# Shaping a minibinder against an archaeal aspartyl protease

The target is an archaeal protein of the retroviral aspartyl protease family, possibly a single domain of it.

Target sequence: MVRRFDRIRIYKDERLLEVDALFDTGSSESYLAERVAEKVGYERYEEPLKVPLAVESYDAEIIGYSTCFLEIAGYRLPTIKALGVIKGLRVDAIVGIDIIEPYEITLEKDRITYKRSPPGPYLF

Starting binder, a 66-residue minibinder: RVSEKEFKEIFERLRKLFPEIDEETVDDIETQLRRIYRVPSKKMFERILKSMFEKSRRYLRRRRRR

This is the structural model for those sequences.
Amino acid sequence: MVRRFDRIRIYKDERLLEVDALFDTGSSESYLAERVAEKVGYERYEEPLKVPLAVESYDAEIIGYSTCFLEIAGYRLPTIKALGVIKGLRVDAIVGIDIIEPYEITLEKDRITYKRSPPGPYLF
Amino acid sequence: RVSEKEFKEIFERLRKLFPEIDEETVDDIETQLRRIYRVPSKKMFERILKSMFEKSRRYLRRRRRR
């Protein structure tokens, strides 16, 4: 499991928010904290969904989702992302392997980089 | 929980409503939604997918300015 913080930008509708995100290869999916999702906008689930990540030291519930564009390491990812919203998340955002692997993001000692050229329309 | 049959039916129905979206973007959306198996209901799955298609179409239209 490798973890690194870096700033990301979240674009949703007419809003732009910059936050510190935890890049975590131990997470299969990517998430926003409730406090971040409240600023950009999200849709609440009718009932919270329990997250298996509770095995990693805390109870977490997915309370909704946000569909947004992300900018990582200076490049805006080309497609819309659906991010689960977690109540009580201690970090602003988690970028999991669902984004790290397809975009070949490298978690280096002191920075986040792309293994190859930044994302383009043909990287998927 | 959404079954594979329900997934395919909902996905194809919504995809037809958004013909402007390129195949690469559609494939990426499908890949994401297959990973989001923790959506609590068929209704919520449809909402998420529709939102992704709508915002993708809006983004593409703004970039083209046509």

The site is mostly strands and loops, including the target's Tyr45, Tyr65, Thr67 and Ile80, with Lys12, Asp13 and Lys81 nearby. The binder meets it with its second and third helices and the loop between them. Every structure and outcome here is computed, not measured. Each round makes substitutions in the best binder so far, called the reference.

## Round 1

With phenylalanine in place of Met44 and glutamine in place of Lys55, is the binder predicted to bind more strongly? Yes, and it becomes the reference.

Met44 touched only the target's Tyr45, whereas the broad ring also reaches Glu43, Arg44 and Tyr65. Lys55 paired with the target's Asp13 but sat near the like-charged Lys12. Neutral glutamine avoids that repulsion and hydrogen-bonds to Thr67 and the backbone of Asp13. Either substitution could account for the gain.

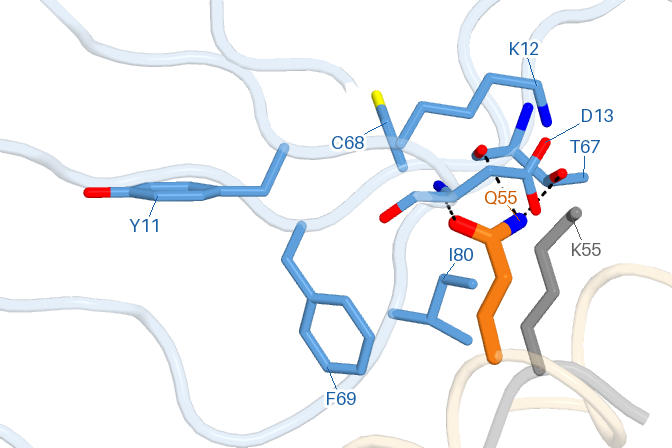
Glutamine (orange) in place of Lys55 (gray), with target residues in blue, including Lys12, Asp13 and Thr67. In every panel, a dashed line is a polar contact in that particular model; the discussion ignores those that don't recur across predictions.

## Round 2

Do aspartate in place of Pro40 and glutamate in place of Phe44 favour or disfavour complex formation? They are predicted to disfavour it.

Pro40 only grazed the target, and aspartate lands near the target's Glu47. Glutamate keeps Tyr45 but loses the ring's other packing, and its backbone hydrogen bond to Glu46 brings like charges together. This acidic stretch probably repels added acids.

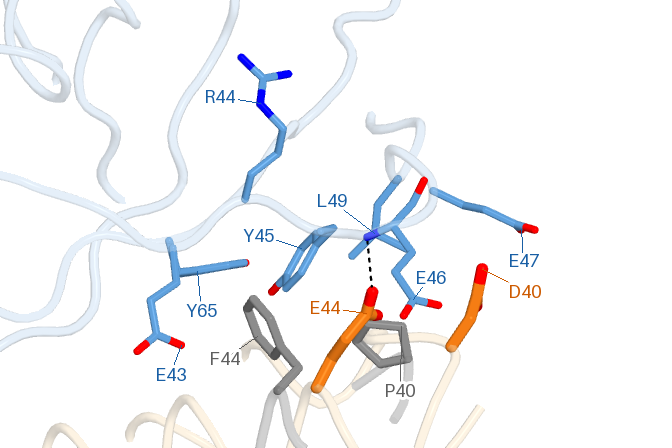
Glutamate in place of Phe44 and aspartate in place of Pro40, near the target's Tyr45, Glu46 and Glu47.

## Round 3

With methionine in place of Ile29 and lysine in place of Met52, does predicted binding match, exceed or fall short of the reference? It falls far short.

No reliable bound arrangement emerges. Both original residues rested on the target's Ile80, and Met52 also on Thr67 and Ala82. Burying a charge there is the likelier problem, though the pair is not separated.

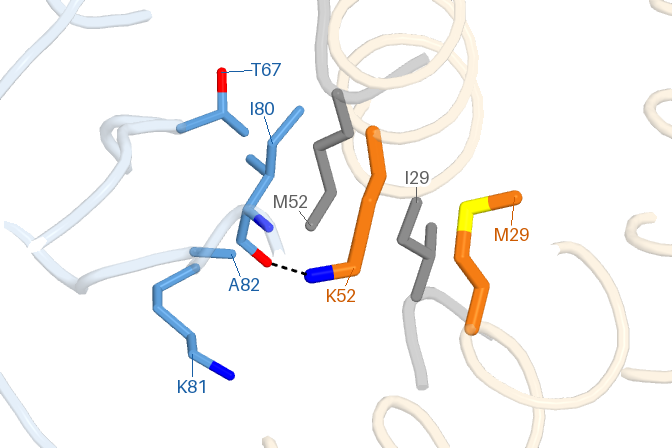
Lysine in place of Met52 and methionine in place of Ile29, with the target's Thr67, Ile80 and Ala82.

## Round 4

Would asparagine in place of Tyr37 and leucine in place of Arg63 leave binding unaffected? Yes, predicted binding is essentially unchanged, so the reference stays.

Tyr37 brushed the target's Tyr65, and Arg63 lay against Phe124. Neither replacement holds a contact, while the binder's Arg38 gains a salt bridge to the target's Glu29. The lost contacts look peripheral.

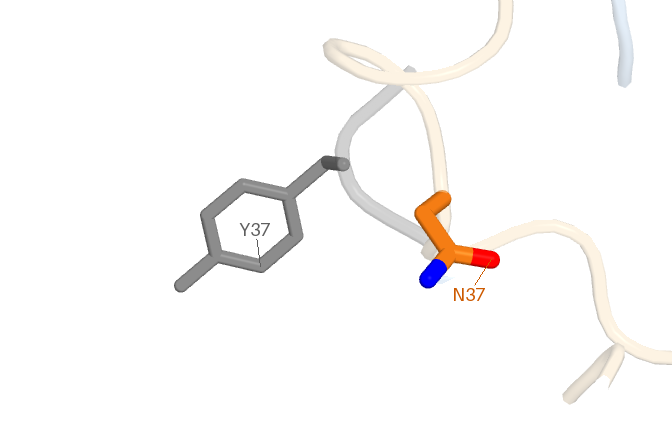
Asparagine in place of Tyr37, with the old binder laid onto the new pose and no target residue close enough to draw.

## Round 5

Take glycine in place of Asp28, arginine in place of Gln32, tyrosine in place of Phe44 and phenylalanine in place of Arg62. Does affinity go up or down? Sharply down, in the prediction.

Glycine gives up the hydrogen bond to the target's Thr79 and the salt bridge to Lys81. Arginine loses glutamine's bonds to the backbone of Ile80 and Ala82, and confronts Lys81 with a like charge. Tyr44 packs only on the target's Tyr45, Phe62 cannot pair with Glu14, and the whole binder shifts, so blame is hard to assign.

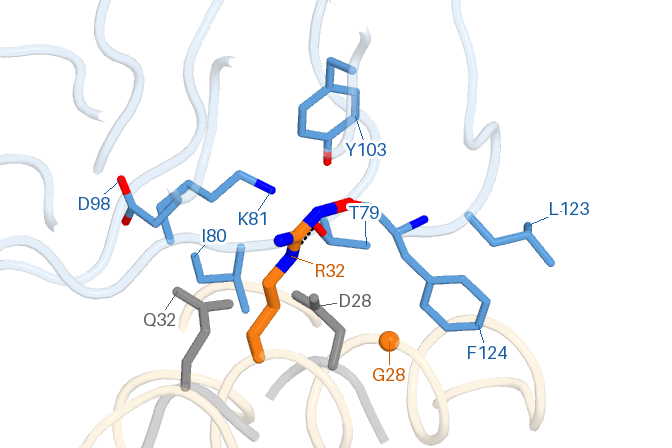
Arginine in place of Gln32 and glycine in place of Asp28, near the target's Thr79, Ile80 and Lys81.

## Round 6

Is a binder with lysine in place of Arg38 and glutamate in place of Phe44 predicted to bind more strongly? No, more weakly.

Position 38 hardly engages the target with either residue. Glutamate again trades broad packing for a place beside the target's Glu46, and the binder's Ile48 slips off Thr67. The repeat points toward position 44.

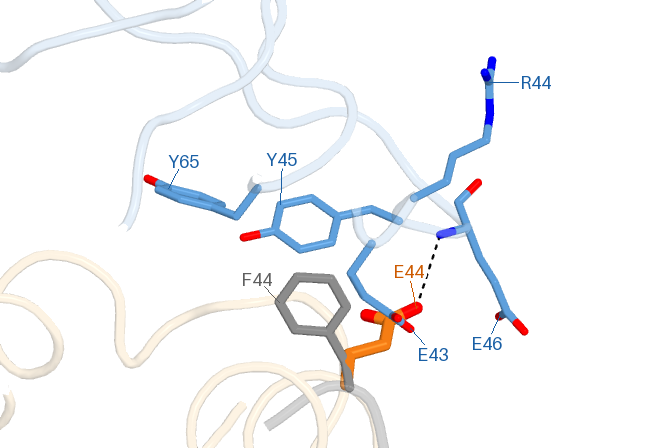
Glutamate in place of Phe44, beside the target's Tyr45, Glu46 and Tyr65.

## Round 7

Is the complex favoured or disfavoured by methionine in place of Arg38 and lysine in place of Arg62? Neither, according to the prediction.

Position 38 still has no lasting contact. Lysine loses arginine's salt bridge to the target's Glu14, which apparently contributes little, as is common for exposed ion pairs.

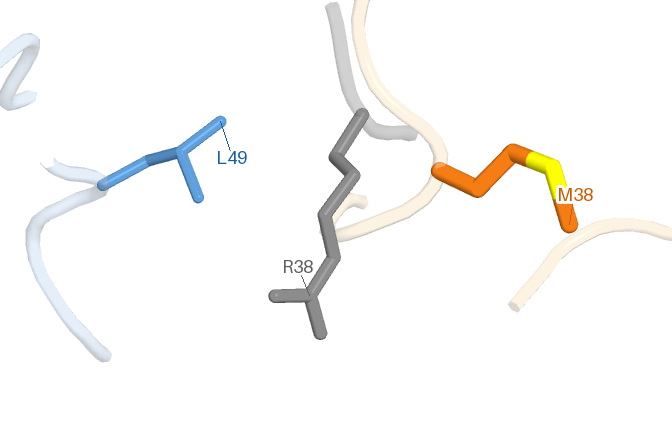
Methionine in place of Arg38, near the target's Leu49.

## Round 8

Consider arginine in place of Ile36, leucine in place of Phe44, lysine in place of Met52 and phenylalanine in place of Tyr59. Does this variant keep pace with the reference? Its predicted binding falls far short.

The binder finds no dependable pose. The original residues packed on the target's Tyr65, Tyr45, Ile80 and Phe69, respectively. Lysine at 52 is shared with round 3, which strengthens suspicion without isolating it.

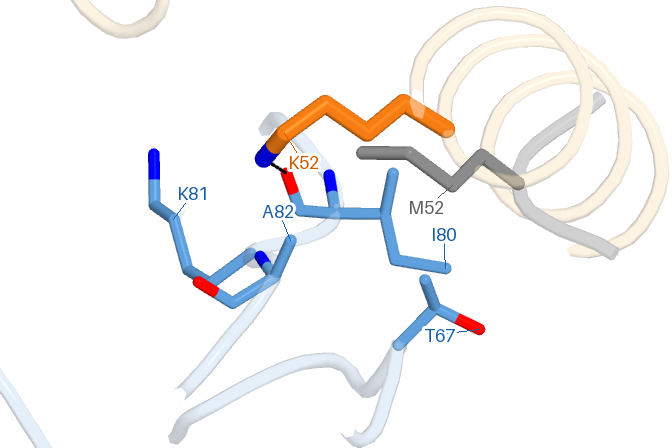
Lysine in place of Met52, with the target's Thr67, Ile80, Lys81 and Ala82.

## Round 9

Would lysine in place of Arg38 and leucine in place of Tyr59 leave binding as it is? Yes, essentially, as modelled.

Lysine now rests on the target's Leu49. Leucine loses tyrosine's contact with Arg76 but keeps Phe69, so an aromatic ring seems unnecessary here. Since Lys38 is tolerated, Glu44 looks more responsible still for round 6.

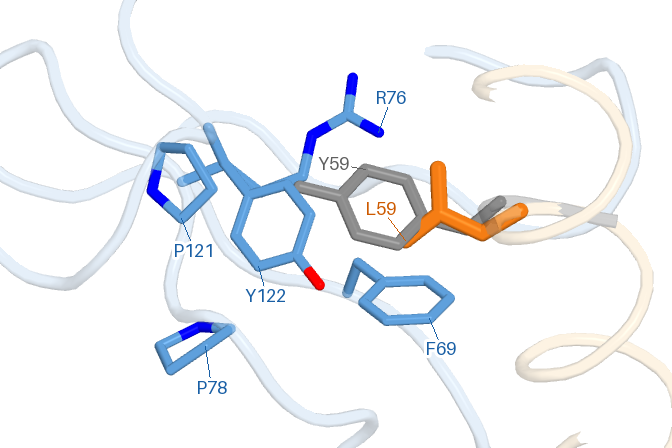
Leucine in place of Tyr59, near the target's Phe69 and Arg76.

## Round 10

Which way does affinity move with glutamate in place of Gln32, tryptophan in place of Phe44, glutamate in place of Gln55 and leucine in place of Arg63? Neither way, the prediction suggests.

Glu32 keeps a bond to the target's Ala82 backbone and pairs with Lys81, while the binder's Asp28 loses its bonds to Lys81 and Thr79. Tryptophan preserves most of the ring packing. Glu55 loses the bonds to the target's Thr67 and lies between Lys12 and the like-charged Asp13. Leu63 lets go of Phe124. Gains and losses may cancel.

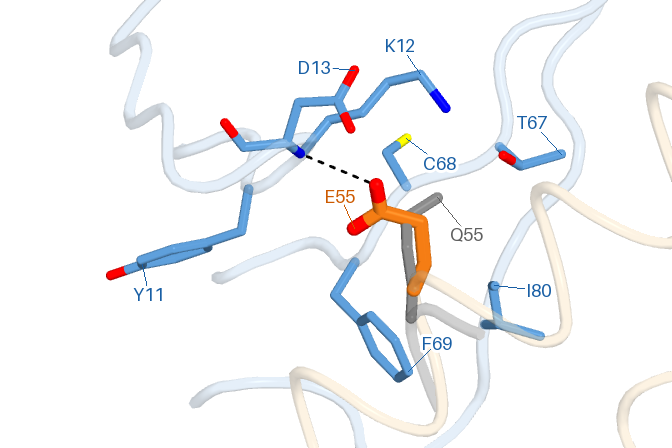
Glutamate in place of Gln55, among the target's Lys12, Asp13, Thr67 and Ile80.

## Round 11

Is stronger binding predicted with lysine in place of Gln32, isoleucine in place of Arg35, glutamate in place of Arg47 and valine in place of Ile48? No, much weaker binding.

Lysine loses glutamine's hydrogen bonds to the target backbone, as arginine did. Glu47 turns a salt bridge with the target's Glu43 into repulsion, and the shorter valine leaves Tyr65 and Thr67. Position 35 is marginal before and after, so the other changes probably share the cost.

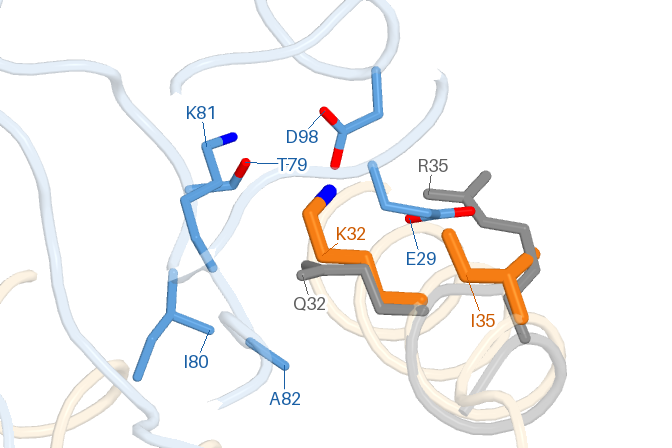
Lysine in place of Gln32 and isoleucine in place of Arg35, near the target's Glu29, Lys81 and Ala82.

## Round 12

Now take asparagine in place of Ser41, alanine in place of Ile48, methionine in place of Arg58 and lysine in place of Arg62. Is the complex favoured or disfavoured? The prediction is disfavoured.

Alanine stays on the target's Tyr65 but loses Glu43 and Thr67, and methionine forfeits the salt bridge to Asp13. Either loss could matter. Position 41 is scarcely involved, and Lys62 here keeps the pairing with the target's Glu14.

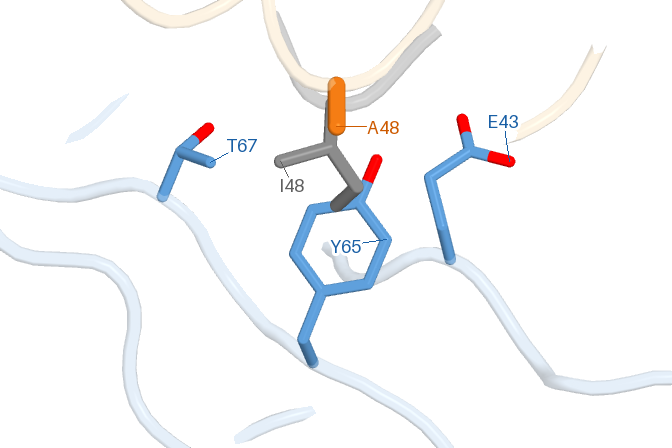
Alanine in place of Ile48, with the target's Glu43, Tyr65 and Thr67.

## Round 13

How does the binder compare with the reference given aspartate in place of Arg35, leucine in place of Pro40, phenylalanine in place of Ile48 and glutamate in place of Tyr59? Its predicted binding falls far short.

Some contacts look attractive: leucine packs on the target's Tyr45, Glu59 pairs with Arg76, and phenylalanine reaches Ala82. But Asp35 sits near the target's Glu29, and the binder's Arg47, Ser51 and Gln55 all lose contacts. The bulky ring may be displacing their helix.

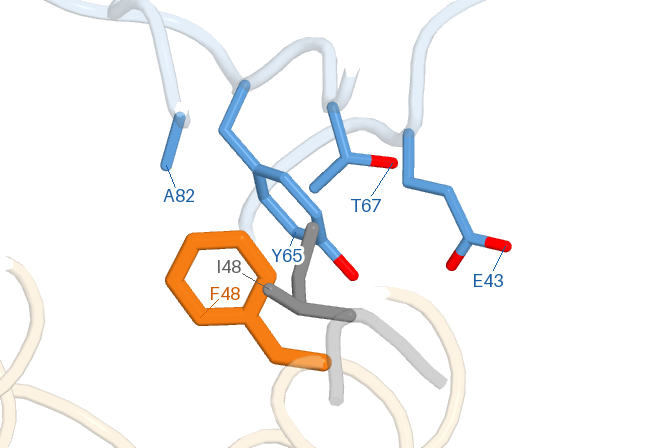
Phenylalanine in place of Ile48, near the target's Tyr65, Thr67 and Ala82.

## Round 14

Is it true that valine in place of Ile36 and glycine in place of Phe44 leave binding unaffected? No, it is predicted to drop.

Valine still packs on the target's Tyr65. Glycine loses everything the ring touched, and the binder's Ile48 leaves Thr67. No charge is added this time, which suggests the packing itself matters, although glycine can also loosen a helix.

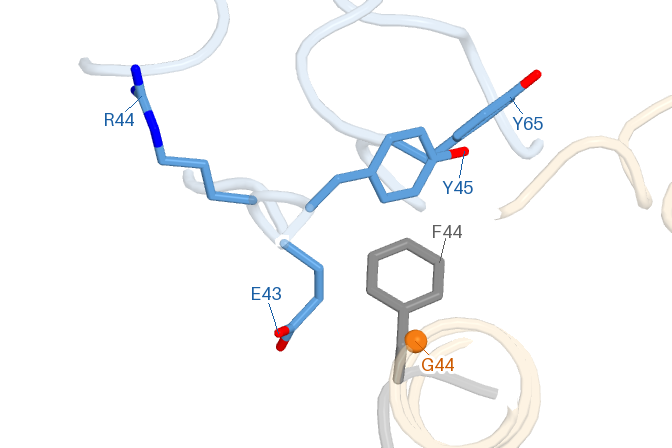
Glycine in place of Phe44, with the target's Glu43, Arg44, Tyr45 and Tyr65.

## Round 15

Do glutamate in place of Ile29 and threonine in place of Ile48 push affinity up or down? Predicted affinity goes far down.

Glutamate hydrogen-bonds to the backbone of the target's Ile80, but the binder's Gln32 loses its own bond there. Threonine leaves Tyr65 and only skims Glu43 and Thr67, while the binder's Ser51 and Met52 also lose packing. Polar groups seem poorly suited to this hydrophobic centre.

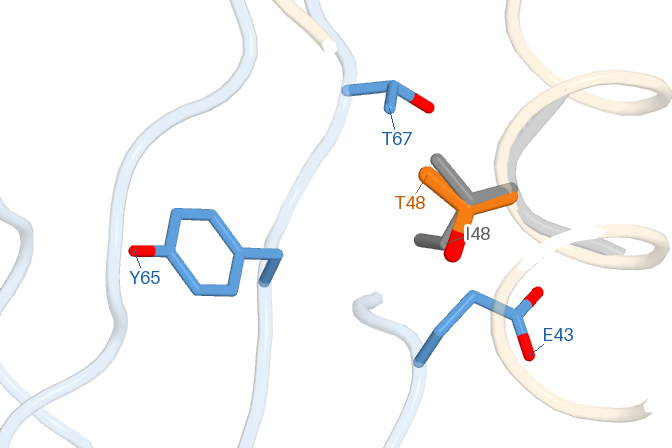
Threonine in place of Ile48, near the target's Glu43, Tyr65 and Thr67.

## Round 16

Is stronger binding predicted with threonine in place of Val26, arginine in place of Val39, methionine in place of Pro40 and glutamate in place of Leu60? Yes, and this variant becomes the reference.

Val39 had no lasting contact. The long arginine forms a salt bridge with the target's Glu29, packs on Leu49, and hydrogen-bonds to Tyr65 and, through backbone, to Tyr45. Methionine adds packing on Tyr65. Positions 26 and 60 stay off the target, so Arg39 and Met40 are the likely contributors, though neither is tested alone.

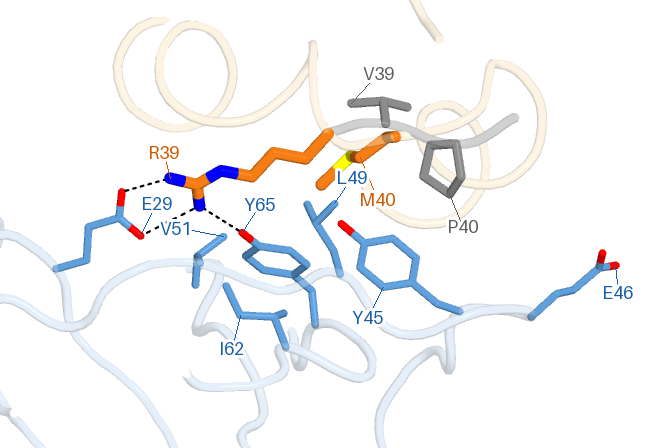
Arginine in place of Val39 and methionine in place of Pro40, near the target's Glu29, Tyr45, Leu49 and Tyr65.

## Round 17

Do arginine in place of Glu54 and leucine in place of Arg63 favour or disfavour the complex? Neither, as computed.

In the new reference neither position holds on to the target, and nor do the replacements. That probably explains why even a charge reversal passes unnoticed.

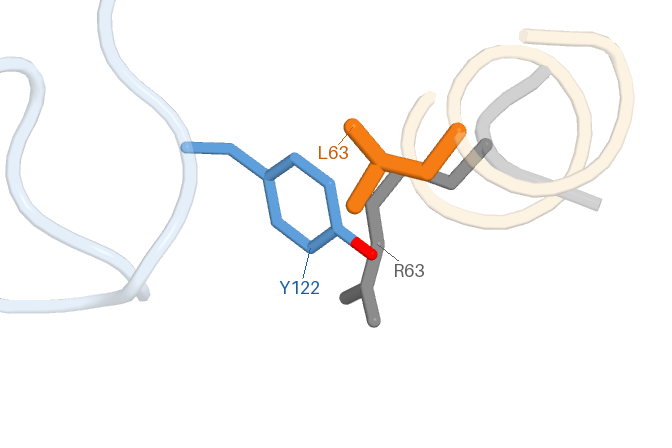
Leucine in place of Arg63, near the target's Tyr122.

## Round 18

With arginine in place of Asp28, histidine in place of Arg39, valine in place of Phe44 and arginine in place of Gln55, is the reference's binding retained? No, the prediction falls far short.

Arg28 loses the bonds to the target's Thr79 and Lys81. Histidine keeps only Leu49, and valine only Tyr45. Arg55 pairs with Asp13 but revives the repulsion from Lys12. Several supports weaken together, so no single cause stands out.

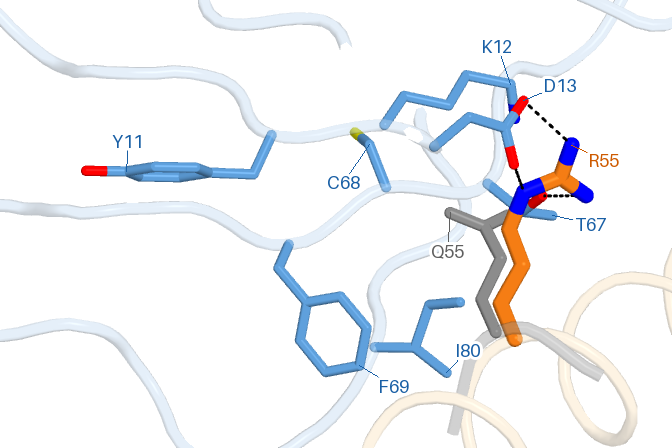
Arginine in place of Gln55, among the target's Lys12, Asp13, Thr67 and Ile80.

## Round 19

Would lysine in place of Glu23, serine in place of Asp28, arginine in place of Tyr59 and alanine in place of Arg62 leave binding unaffected? Yes, predicted binding is comparable, and the reference stays.

Position 23 is away from the interface. Serine keeps the hydrogen bond to the target's Thr79, suggesting that the Lys81 salt bridge is expendable. Arg59 still packs on Phe69 and bonds to the Leu77 backbone, perhaps offsetting repulsion from Arg76. Alanine drops the Glu14 pairing without evident cost.

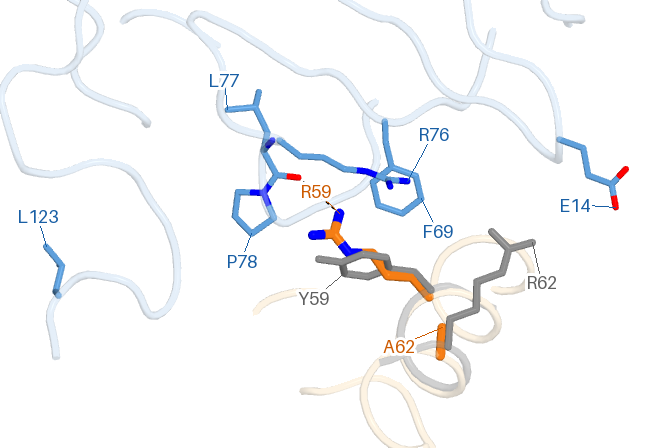
Arginine in place of Tyr59 and alanine in place of Arg62, near the target's Glu14, Phe69, Arg76 and Leu77.

## What this target wants

The best design is that of round 16, which carries forward Phe44 and Gln55 and adds Thr26, Arg39, Met40 and Glu60. It has a confidently modelled interface and is predicted to bind more strongly than the starting binder.

Final sequence: RVSEKEFKEIFERLRKLFPEIDEETTDDIETQLRRIYRRMSKKFFERILKSMFEQSRRYERRRRRR

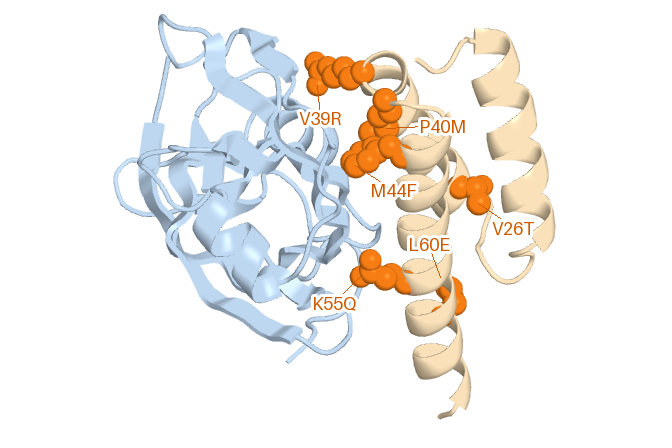
The final complex, with the target pale blue, the binder pale orange and side chains that differ from the start as orange spheres.

Because substitutions came in groups, the preferences at single positions are inferences. The predictions favour a hydrophobic centre, with the binder's Ile29, Ile48 and Met52 covering the target's Tyr65, Thr67, Ile80 and Ala82. Beside it they favour phenylalanine or tryptophan at 44, against the target's Tyr45 and Tyr65, methionine at 40, and arginine at 39 reaching the target's Glu29.

Around that centre, they favour hydrogen-bonding side chains: aspartate or serine at 28 for the target's Thr79, glutamine or glutamate at 32 for the Ala82 backbone, and Ser51 and Gln55 for Thr67. Position 59 tolerates varied side chains that reach the target's Phe69, while 38, 54, 62 and 63 appear permissive.

The predictions argue against charge at 29 or 52, a smaller or bulkier residue at 48, and a small residue at 44. They also discourage acids facing the target's Glu29, Glu43, Glu46 or Glu47, and positive charges beside its Lys12 or Lys81.